Scientist: The binder covers a surface formed mostly by loops on its target, a competence protein from Pontibacillus.

The target sequence is MGEEIREDYIINANTMGVFSNLHPTRLSKILEPNRVIYCTKTPKQIISESCLTGGSTFVGRQLAMEKILQTKSKLPIPVNPSEGTFMFPTMSPRNMYCGWISFYHVKQYEENKGEGGSKVVFTDESIMDIATSGYSIKRQMQLTGLAIATFSRPLYLKS

The starting 65-residue minibinder is KKRVESRTVDQAELEKIMKELVKKGMPANRATDGEFDFEDDDEPYVLIFYNPDTGLWRYEITEND

Modelled complex:
């Protein structure tokens, strides 16, 4: 299995997640269906540049989500809402280890009650553990679902 | 603020340390990133540094007084 290395990466419909990589130069590990891509940019750089490509800043989208969801903590980011790409963080975005998970690429998830942490099953059946104590994948999925519902509100309502 | 722990370690050892700190949710950043905004937090945080001349890492854990 060949591993791909890129100097730039833009989040897209195939992006399952973007994670920190502890390596001198390959700062991010990106998961796409059955494929691993490494990037020399950090996860924060990747999501920020992806937002700019879509026409607005990461901070601007973050502020919008803060207002819509009425919380400041671990806000999901609509990177490309028209294509269904909503990314939610795995911890505080200020942390270098914060990763970003694409909502529609989460097939299943579980919370580990006895040990803390969470498990995510992606649409390609690959499994990822989120070990951070106190992290609730359920909360992030619910919060992101609410954000999606707000963006998907029809121009008129049928009864 | 005071430095509680500072060590120079190889890649494999840093991976073990960071895995445990991530479990605790400890804020972390690379010092060469230039962007660092933990000054409002009361919790400990970790900075990591890579030295290309030695191929070794250093980490520093800092907490409020």
């Amino acid at each position: 299995m060949g591993e791909e290395i890129r100097e730039d990466y833009i989040i897209n419909a195939n992006t399952m997640g973007v994670f920190s990589n502890l390596h001198p130069t390959r700062l991010s590990k990106i998961l796409e269906p059955n494929r691993v891509i490494y990037c020399t940019k950090t996860p924060k750089q990747i999501i920020s540049e992806s937002c700019l490509t879509g026409g607005s800043t990461f901070v601007g989208r973050q502020l919008a989500m803060e207002k819509i969801l009425q919380t400041k903590s671990k806000l999901p980011i609509p990177v490309n809402p028209s294509e269904g790409t909503f990314m939610f963080p795995t911890m505080s975005p200020r942390n270098m280890y914060c990763g970003w998970i694409s909502f529609y690429h989460v097939k299943q998830y579980e919370e580990n009650k006895g040990e803390g942490g969470s498990k995510v099953v992606f649409t390609d059946e690959s499994i990822m553990d989120i070990a951070t104590s106190g992290y609730s994948i359920k909360r992030q999925m619910q919060l992101t679902g609410l954000a999606i519902a707000t963006f998907s509100r029809p121009l008129y309502l049928k009864s | 603020k005071k430095r509680v722990e500072s060590r120079t370690v190889d890649q494999a050892e840093l991976e073990k340390i960071m895995k445990e700190l991530v479990k605790k949710g400890m804020p972390a950043n690379r010092a060469t990133d230039g962007e660092f905004d933990f000054e409002d937090d009361d919790e400990p945080y970790v900075l990591i540094f890579y030295n290309p001349d030695t191929g070794l890492w250093r980490y520093e854990i800092t907490e409020n007084d």

Where do they meet?

Colleague: The binder's helix lies against target L22 and Y97, its second strand pairs with the backbone of target M96, and a loop reaches target R94. Every structure and outcome we discuss is computed rather than measured.

Scientist: Should L14F/E15I be considered a gain-of-binding variant?

Colleague: No, predicted binding falls sharply. Both helix residues rest against target L22, and the variant has no reliable placement. A ring and a branched side chain may crowd that leucine.

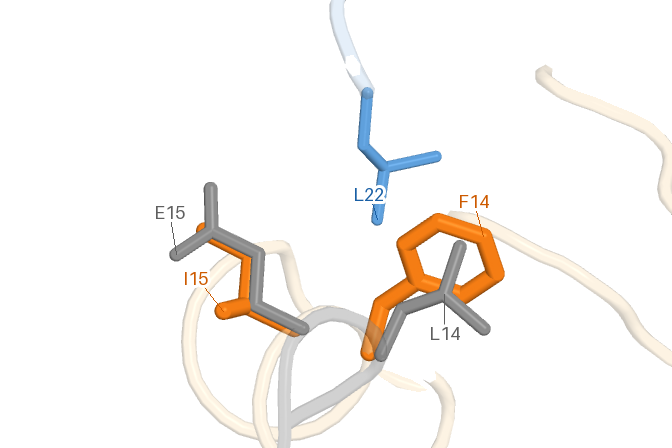
L14F/E15I overlaid on the earlier pose near target L22, with old side chains gray, new ones orange and target residues blue. The close-ups each come from a single predicted structure, whose polar contacts are dashed; some don't hold up in repeat predictions, and the text doesn't count them.

Scientist: Would R3L/N29G bind weaker than the running best, or stronger?

Colleague: Stronger, the models suggest, so it becomes the running best. The contacts don't explain why. Strand position 3 stays off the target, position 29 still only grazes target M96, and binder R30 loses a hydrogen bond to target H23.

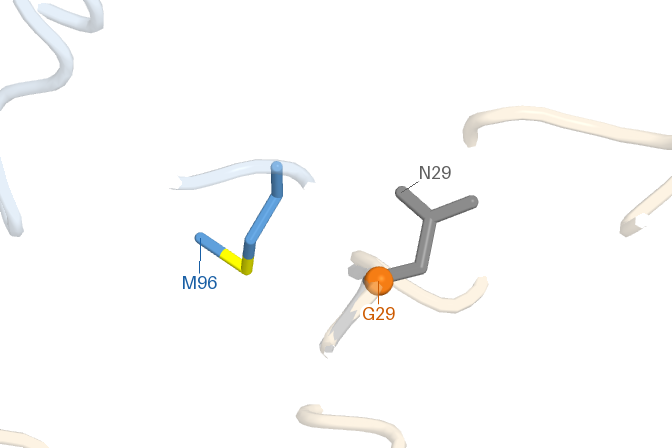
N29G beside target M96.

Scientist: Does G25M/A28G do anything to binding?

Colleague: Yes, it is predicted to weaken it greatly, leaving no dependable pose. Binder A28 pairs with target M96 and nestles against Y97. Glycine could loosen that strand, while methionine could strain the loop at 25.

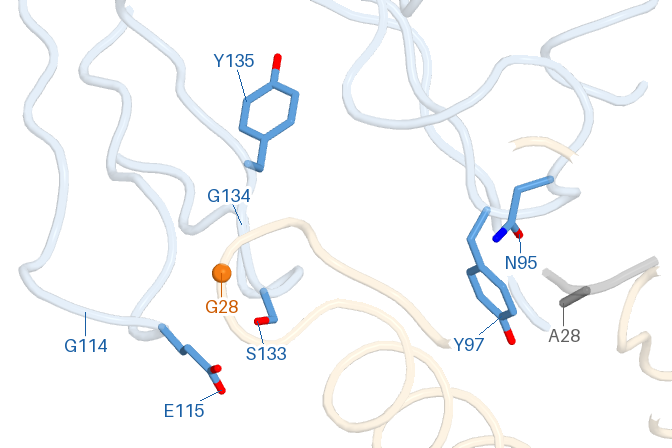
A28G overlaid on the earlier pose near target N95 and Y97.

Scientist: Does F38N/W57F favour binding or disfavour it?

Colleague: It strongly disfavours predicted binding, and the docking becomes uncertain. Binder F38 lies against target R94, and strand residue W57 spans target L22, H23 and P24. Both replacements offer less nonpolar surface, a plausible cause.

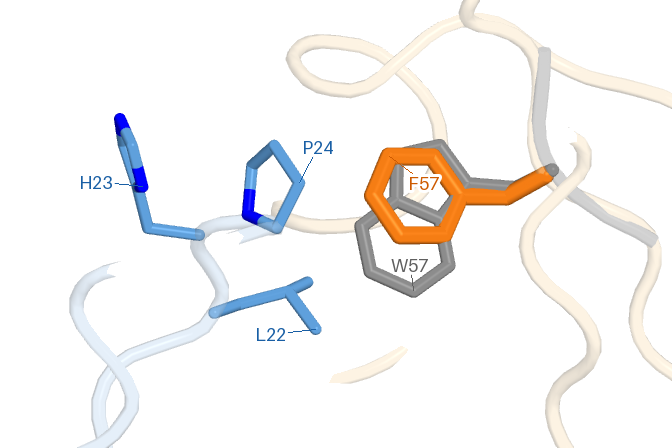
W57F beside target L22, H23 and P24.

Scientist: Claim: V22D/A28F is a better binder than the running best. Agree or disagree?

Colleague: Disagree; it is predicted to bind far worse, with no settled pose. Binder V22 and A28 both touch target Y97. Aspartate brings charge to a nonpolar contact, and phenylalanine may overfill the alanine's space.

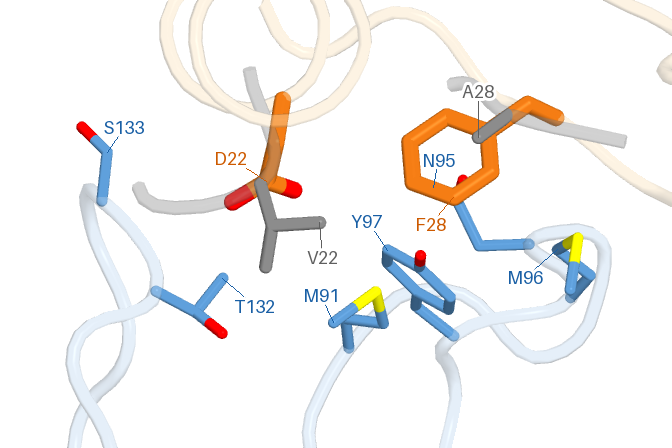
V22D/A28F near target M91, M96 and Y97.

Scientist: Does L14A/E20R count as a gain of binding?

Colleague: Yes, a predicted gain, and both mutations carry forward. Alanine only brushes target L22, and position 20 stays off the interface. The helix may settle differently, since binder V22 gains target M91 and binder K23 gains target A131, though some backbone hydrogen bonds go.

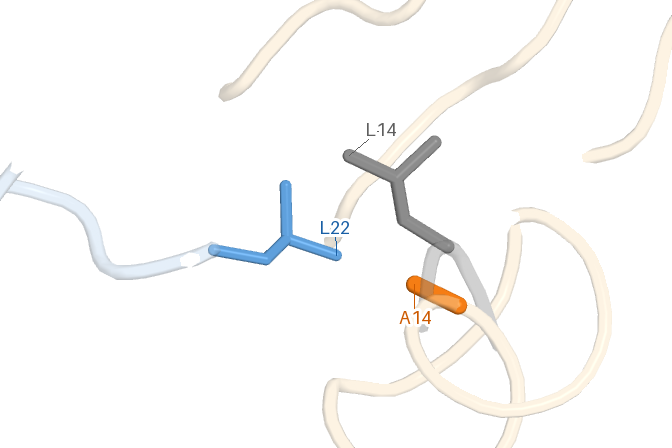
L14A beside target L22.

Scientist: Would A28Y/D41Y bind weaker or stronger?

Colleague: Much weaker, most likely, as no convincing complex is predicted. Tyrosine may be too bulky where binder A28 meets target M96 and Y97, and removing D41 forfeits a salt bridge to target R94.

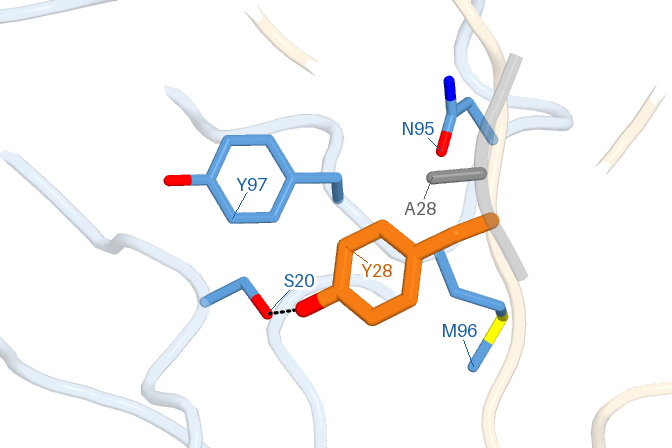
A28Y near target S20, N95, M96 and Y97.

Scientist: Does Q11W/A14S change binding at all?

Colleague: Yes, predicted binding drops a long way. Tryptophan keeps the hydrogen bond to target L22's backbone, and serine still skims that residue. But binder E15 and K23 lose their packing, perhaps because the helix shifts.

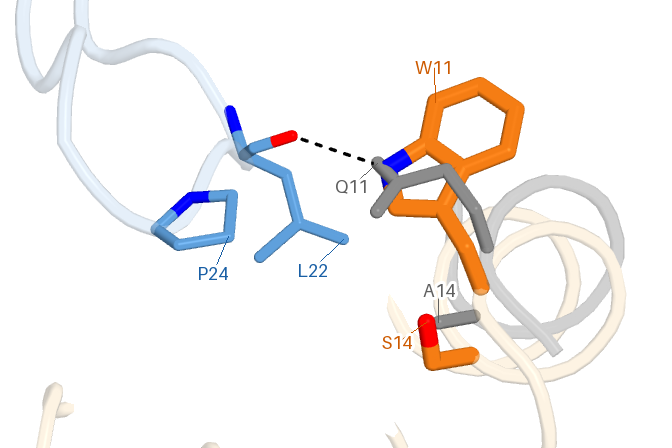
Q11W/A14S near target L22 and P24.

Scientist: Is A14L/E15A/E35K/Y50F favourable or unfavourable?

Colleague: Very unfavourable in the predictions, which cannot place it reliably. It shortens binder E15 against target L22, restores bulk at 14, reverses a loop charge and removes Y50's hydroxyl near target P24. No single cause stands out.

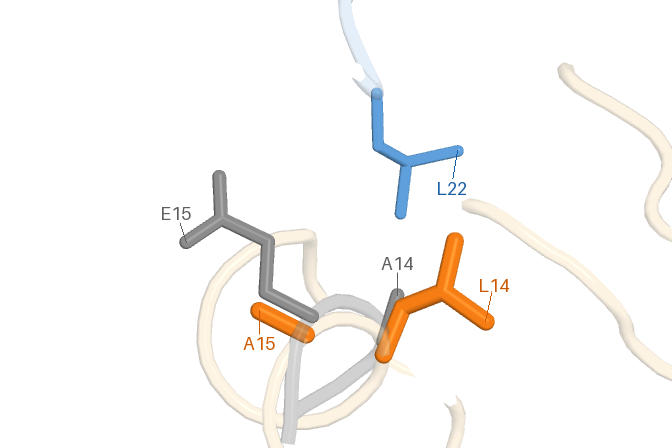
A14L/E15A overlaid on the earlier pose near target L22.

Scientist: Claim: Q11Y/A28M/F36Y/D41Q beats the running best. Agree?

Colleague: Disagree; modelled binding is worse. Binder Y36 gains hydrogen bonds to target N95 and M96, and M28 keeps the strand pairing. However, binder positions 11 and 30 lose their hydrogen bonds to the target's L22–P24 loop, and the salt bridge from 41 goes. Those losses may outweigh the gains.

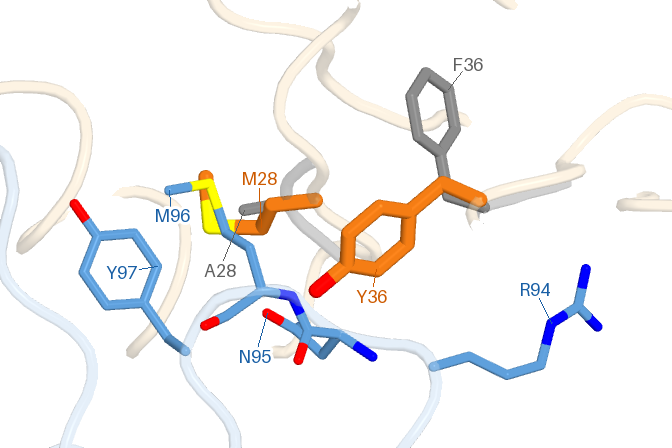
A28M/F36Y against target R94, N95, M96 and Y97.

Scientist: Is I17V/D41A a gain-of-binding variant?

Colleague: No, predicted binding is neutral, so the running best stays. Helix position 17 is off the interface, while alanine at 41 gives up the salt bridge to target R94. That bridge seems dispensable, perhaps because water competes for exposed charges.

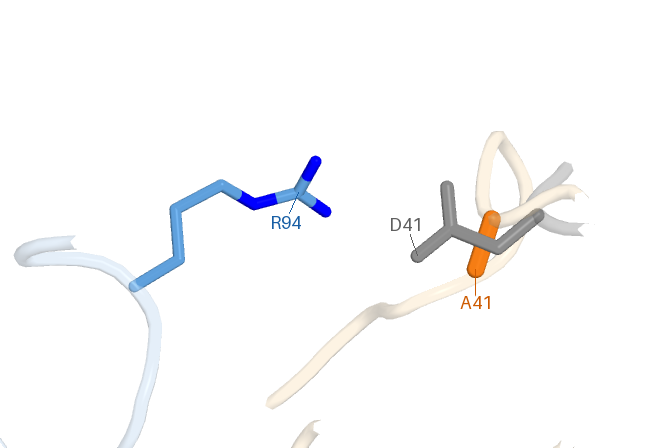
D41A near target R94.

Scientist: Weaker or stronger with K23M/M26P/R30K/E35P?

Colleague: Far weaker, by prediction, with no trustworthy pose. Binder K23 touches target A131, and R30 hydrogen-bonds to the backbone of target H23 and P24. Lysine may not reproduce those bonds, and the prolines could distort the binder's loops.

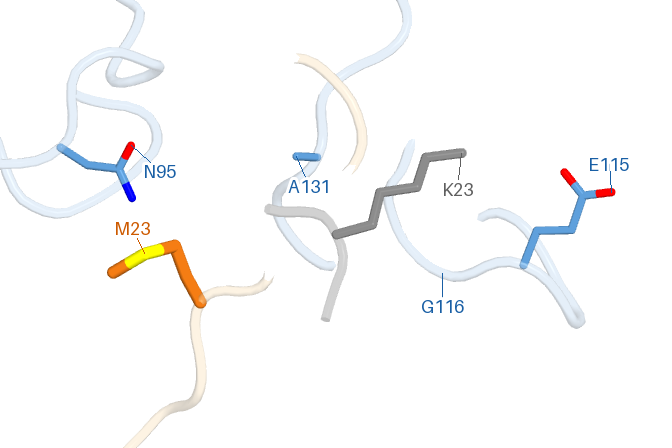
K23M overlaid on the earlier pose near target E115, G116 and A131.

Scientist: Does V22P/E35D/F36Y/F38Y do anything to binding?

Colleague: Yes, it severely weakens predicted binding and leaves the placement unclear. Proline probably disrupts the helix where binder V22 meets target M91 and Y97, though the loop mutations near target R94 may contribute.

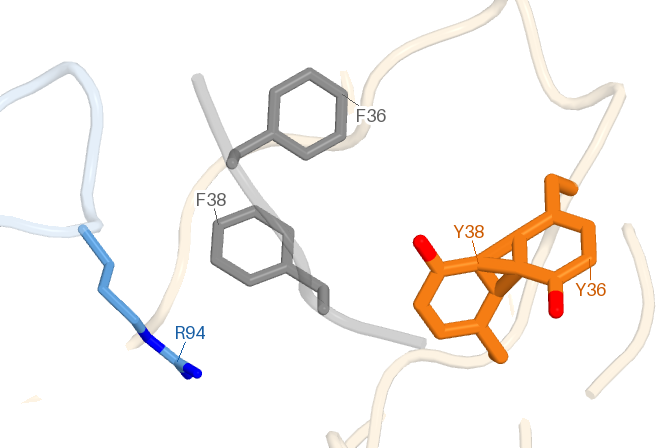
F36Y/F38Y overlaid on the earlier pose near target R94.

Scientist: Does P27L/D37N favour binding or disfavour it?

Colleague: It favours it in the models and becomes the running best. Proline at the start of the binder's pairing strand hardly reached target N95, whereas leucine rests on both R94 and N95. Binder F36 also gains target M96, while 37 stays marginal. The added packing may explain it.

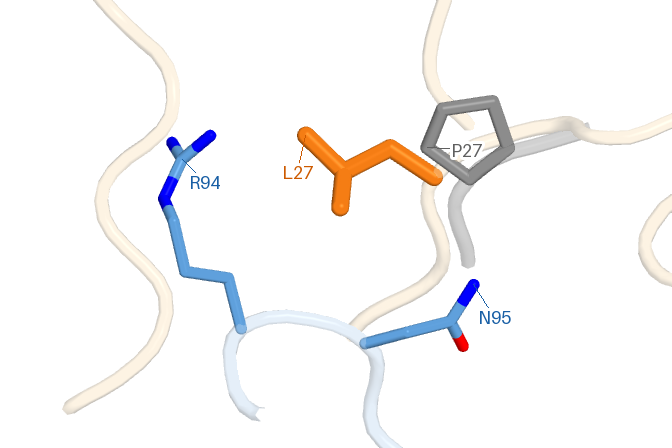
P27L against target R94 and N95.

Scientist: Claim: M18I/L27H is a better binder. Agree or disagree?

Colleague: Disagree; its predicted binding is far worse. Isoleucine still touches target Y97, but histidine loses leucine's packing on target R94 and N95. Binder F36 and I48 lose contacts too. That suggests 27 suits a nonpolar side chain, although branching at 18 could also hurt.

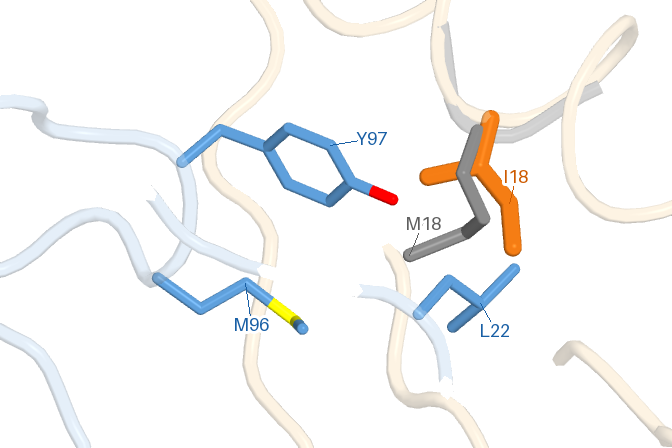
M18I near target L22, M96 and Y97.

Scientist: Should F36V/N37E be considered a gain?

Colleague: No, it is predicted to be neutral and is not kept. These loop positions lose their contacts with target M96 and R94, so those contacts apparently contribute little.

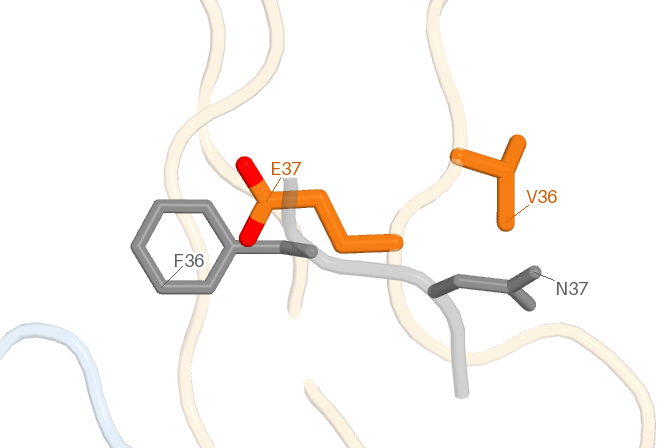
F36V/N37E, with the old binder overlaid on the new pose and no target residue close enough to draw.

Scientist: Would K19L/M26Y/F36A/D41A bind weaker or stronger?

Colleague: Stronger, the predictions say, and all four carry forward. Leucine at 19 adds a nonpolar contact with target Y97, a plausible benefit. Binder Y26 keeps the backbone bond to target N95. Positions 36 and 41 give up contacts that already looked expendable, while binder N37 gains a backbone bond to target R94. Binder R30 switches its hydrogen bond from target P24 to N21.

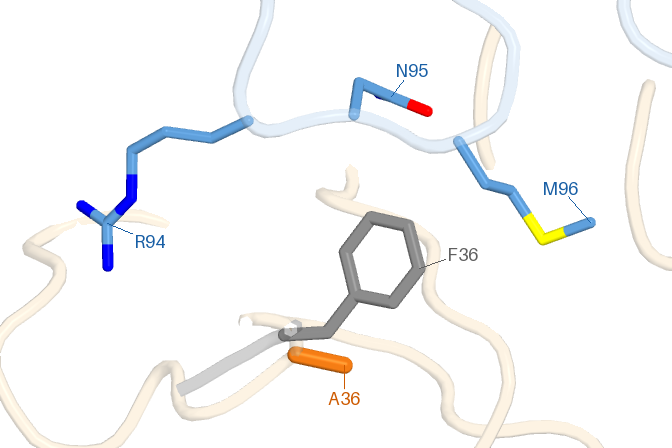
F36A near target R94, N95 and M96.

Scientist: Does E15D/T32D affect binding at all?

Colleague: Not really; it is neutral in the models, so the running best stands. The shorter aspartate at 15 scarcely reaches target L22, and loop position 32 stays clear. Close packing from 15 seems optional here.

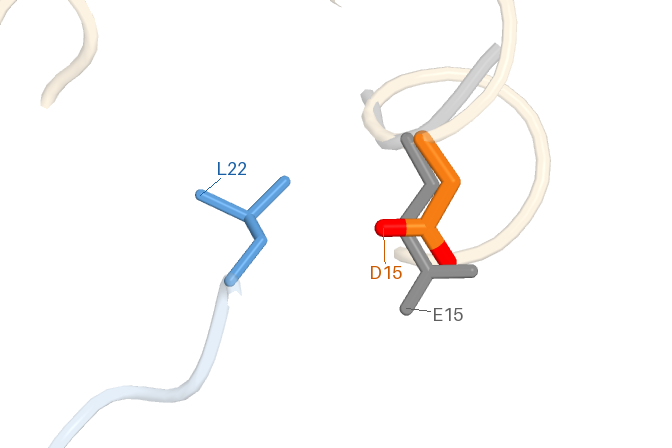
E15D beside target L22.

Scientist: Does Y26D/G29F/N37W/D40Y favour binding or disfavour it?

Colleague: It heavily disfavours predicted binding, and no firm pose emerges. Binder D40, which now forms a salt bridge with target R94, loses its charge. Large rings at 29 and 37 may crowd target M96 and R94, and aspartate could unsettle the loop facing target N95.

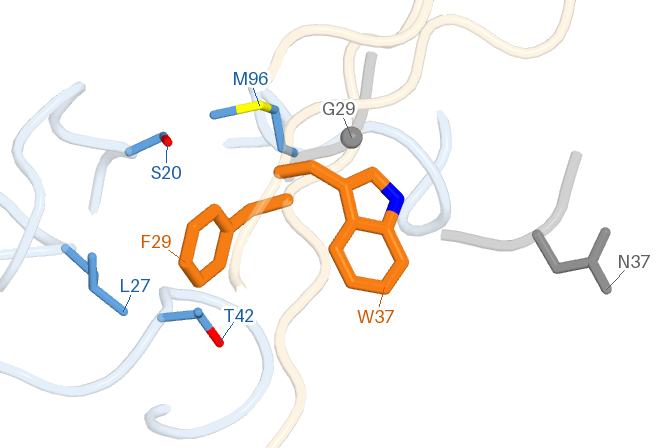
G29F/N37W overlaid on the earlier pose near target S20, L27, T42 and M96.

Scientist: Which design comes out best overall?

Colleague: The one combining R3L/N29G, L14A/E20R, P27L/D37N and K19L/M26Y/F36A/D41A. It is predicted to bind far better than the start, with a confidently modelled interface.

Its sequence is KKLVESRTVDQAEAEKIMLRLVKKGYLAGRATDGEANFEDADEPYVLIFYNPDTGLWRYEITEND

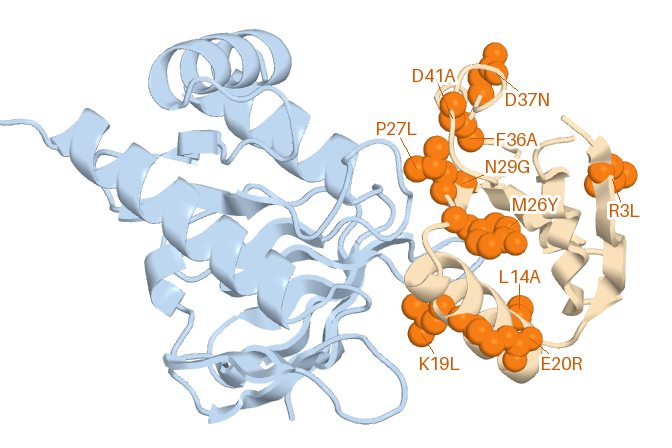
The final complex, with the target pale blue, the binder pale orange and side chains that differ from the start as orange spheres.

Scientist: So what does this target want from a binder?

Colleague: Mutations came in groups, so individual preferences are inferences. The predictions favour nonpolar helix residues around target Y97, namely binder M18, L19 and V22, with K23 reaching target A131. They favour a strand paired with target M96, carrying leucine at 27 and alanine at 28. Every design replacing that alanine does worse.

Along the target's N21–P24 stretch, the best design uses binder Q11 and R30 for hydrogen bonds, and I48, Y50 and W57 for packing. At target R94 it uses binder F38's ring, D40's charge and N37's backbone, while the side chains at 36 and 41 can be trimmed.

The predictions argue against proline or aspartate at binder position 22, large rings at 11, 14, 28 or 29, and shrinking the aromatics at 38 and 57 together.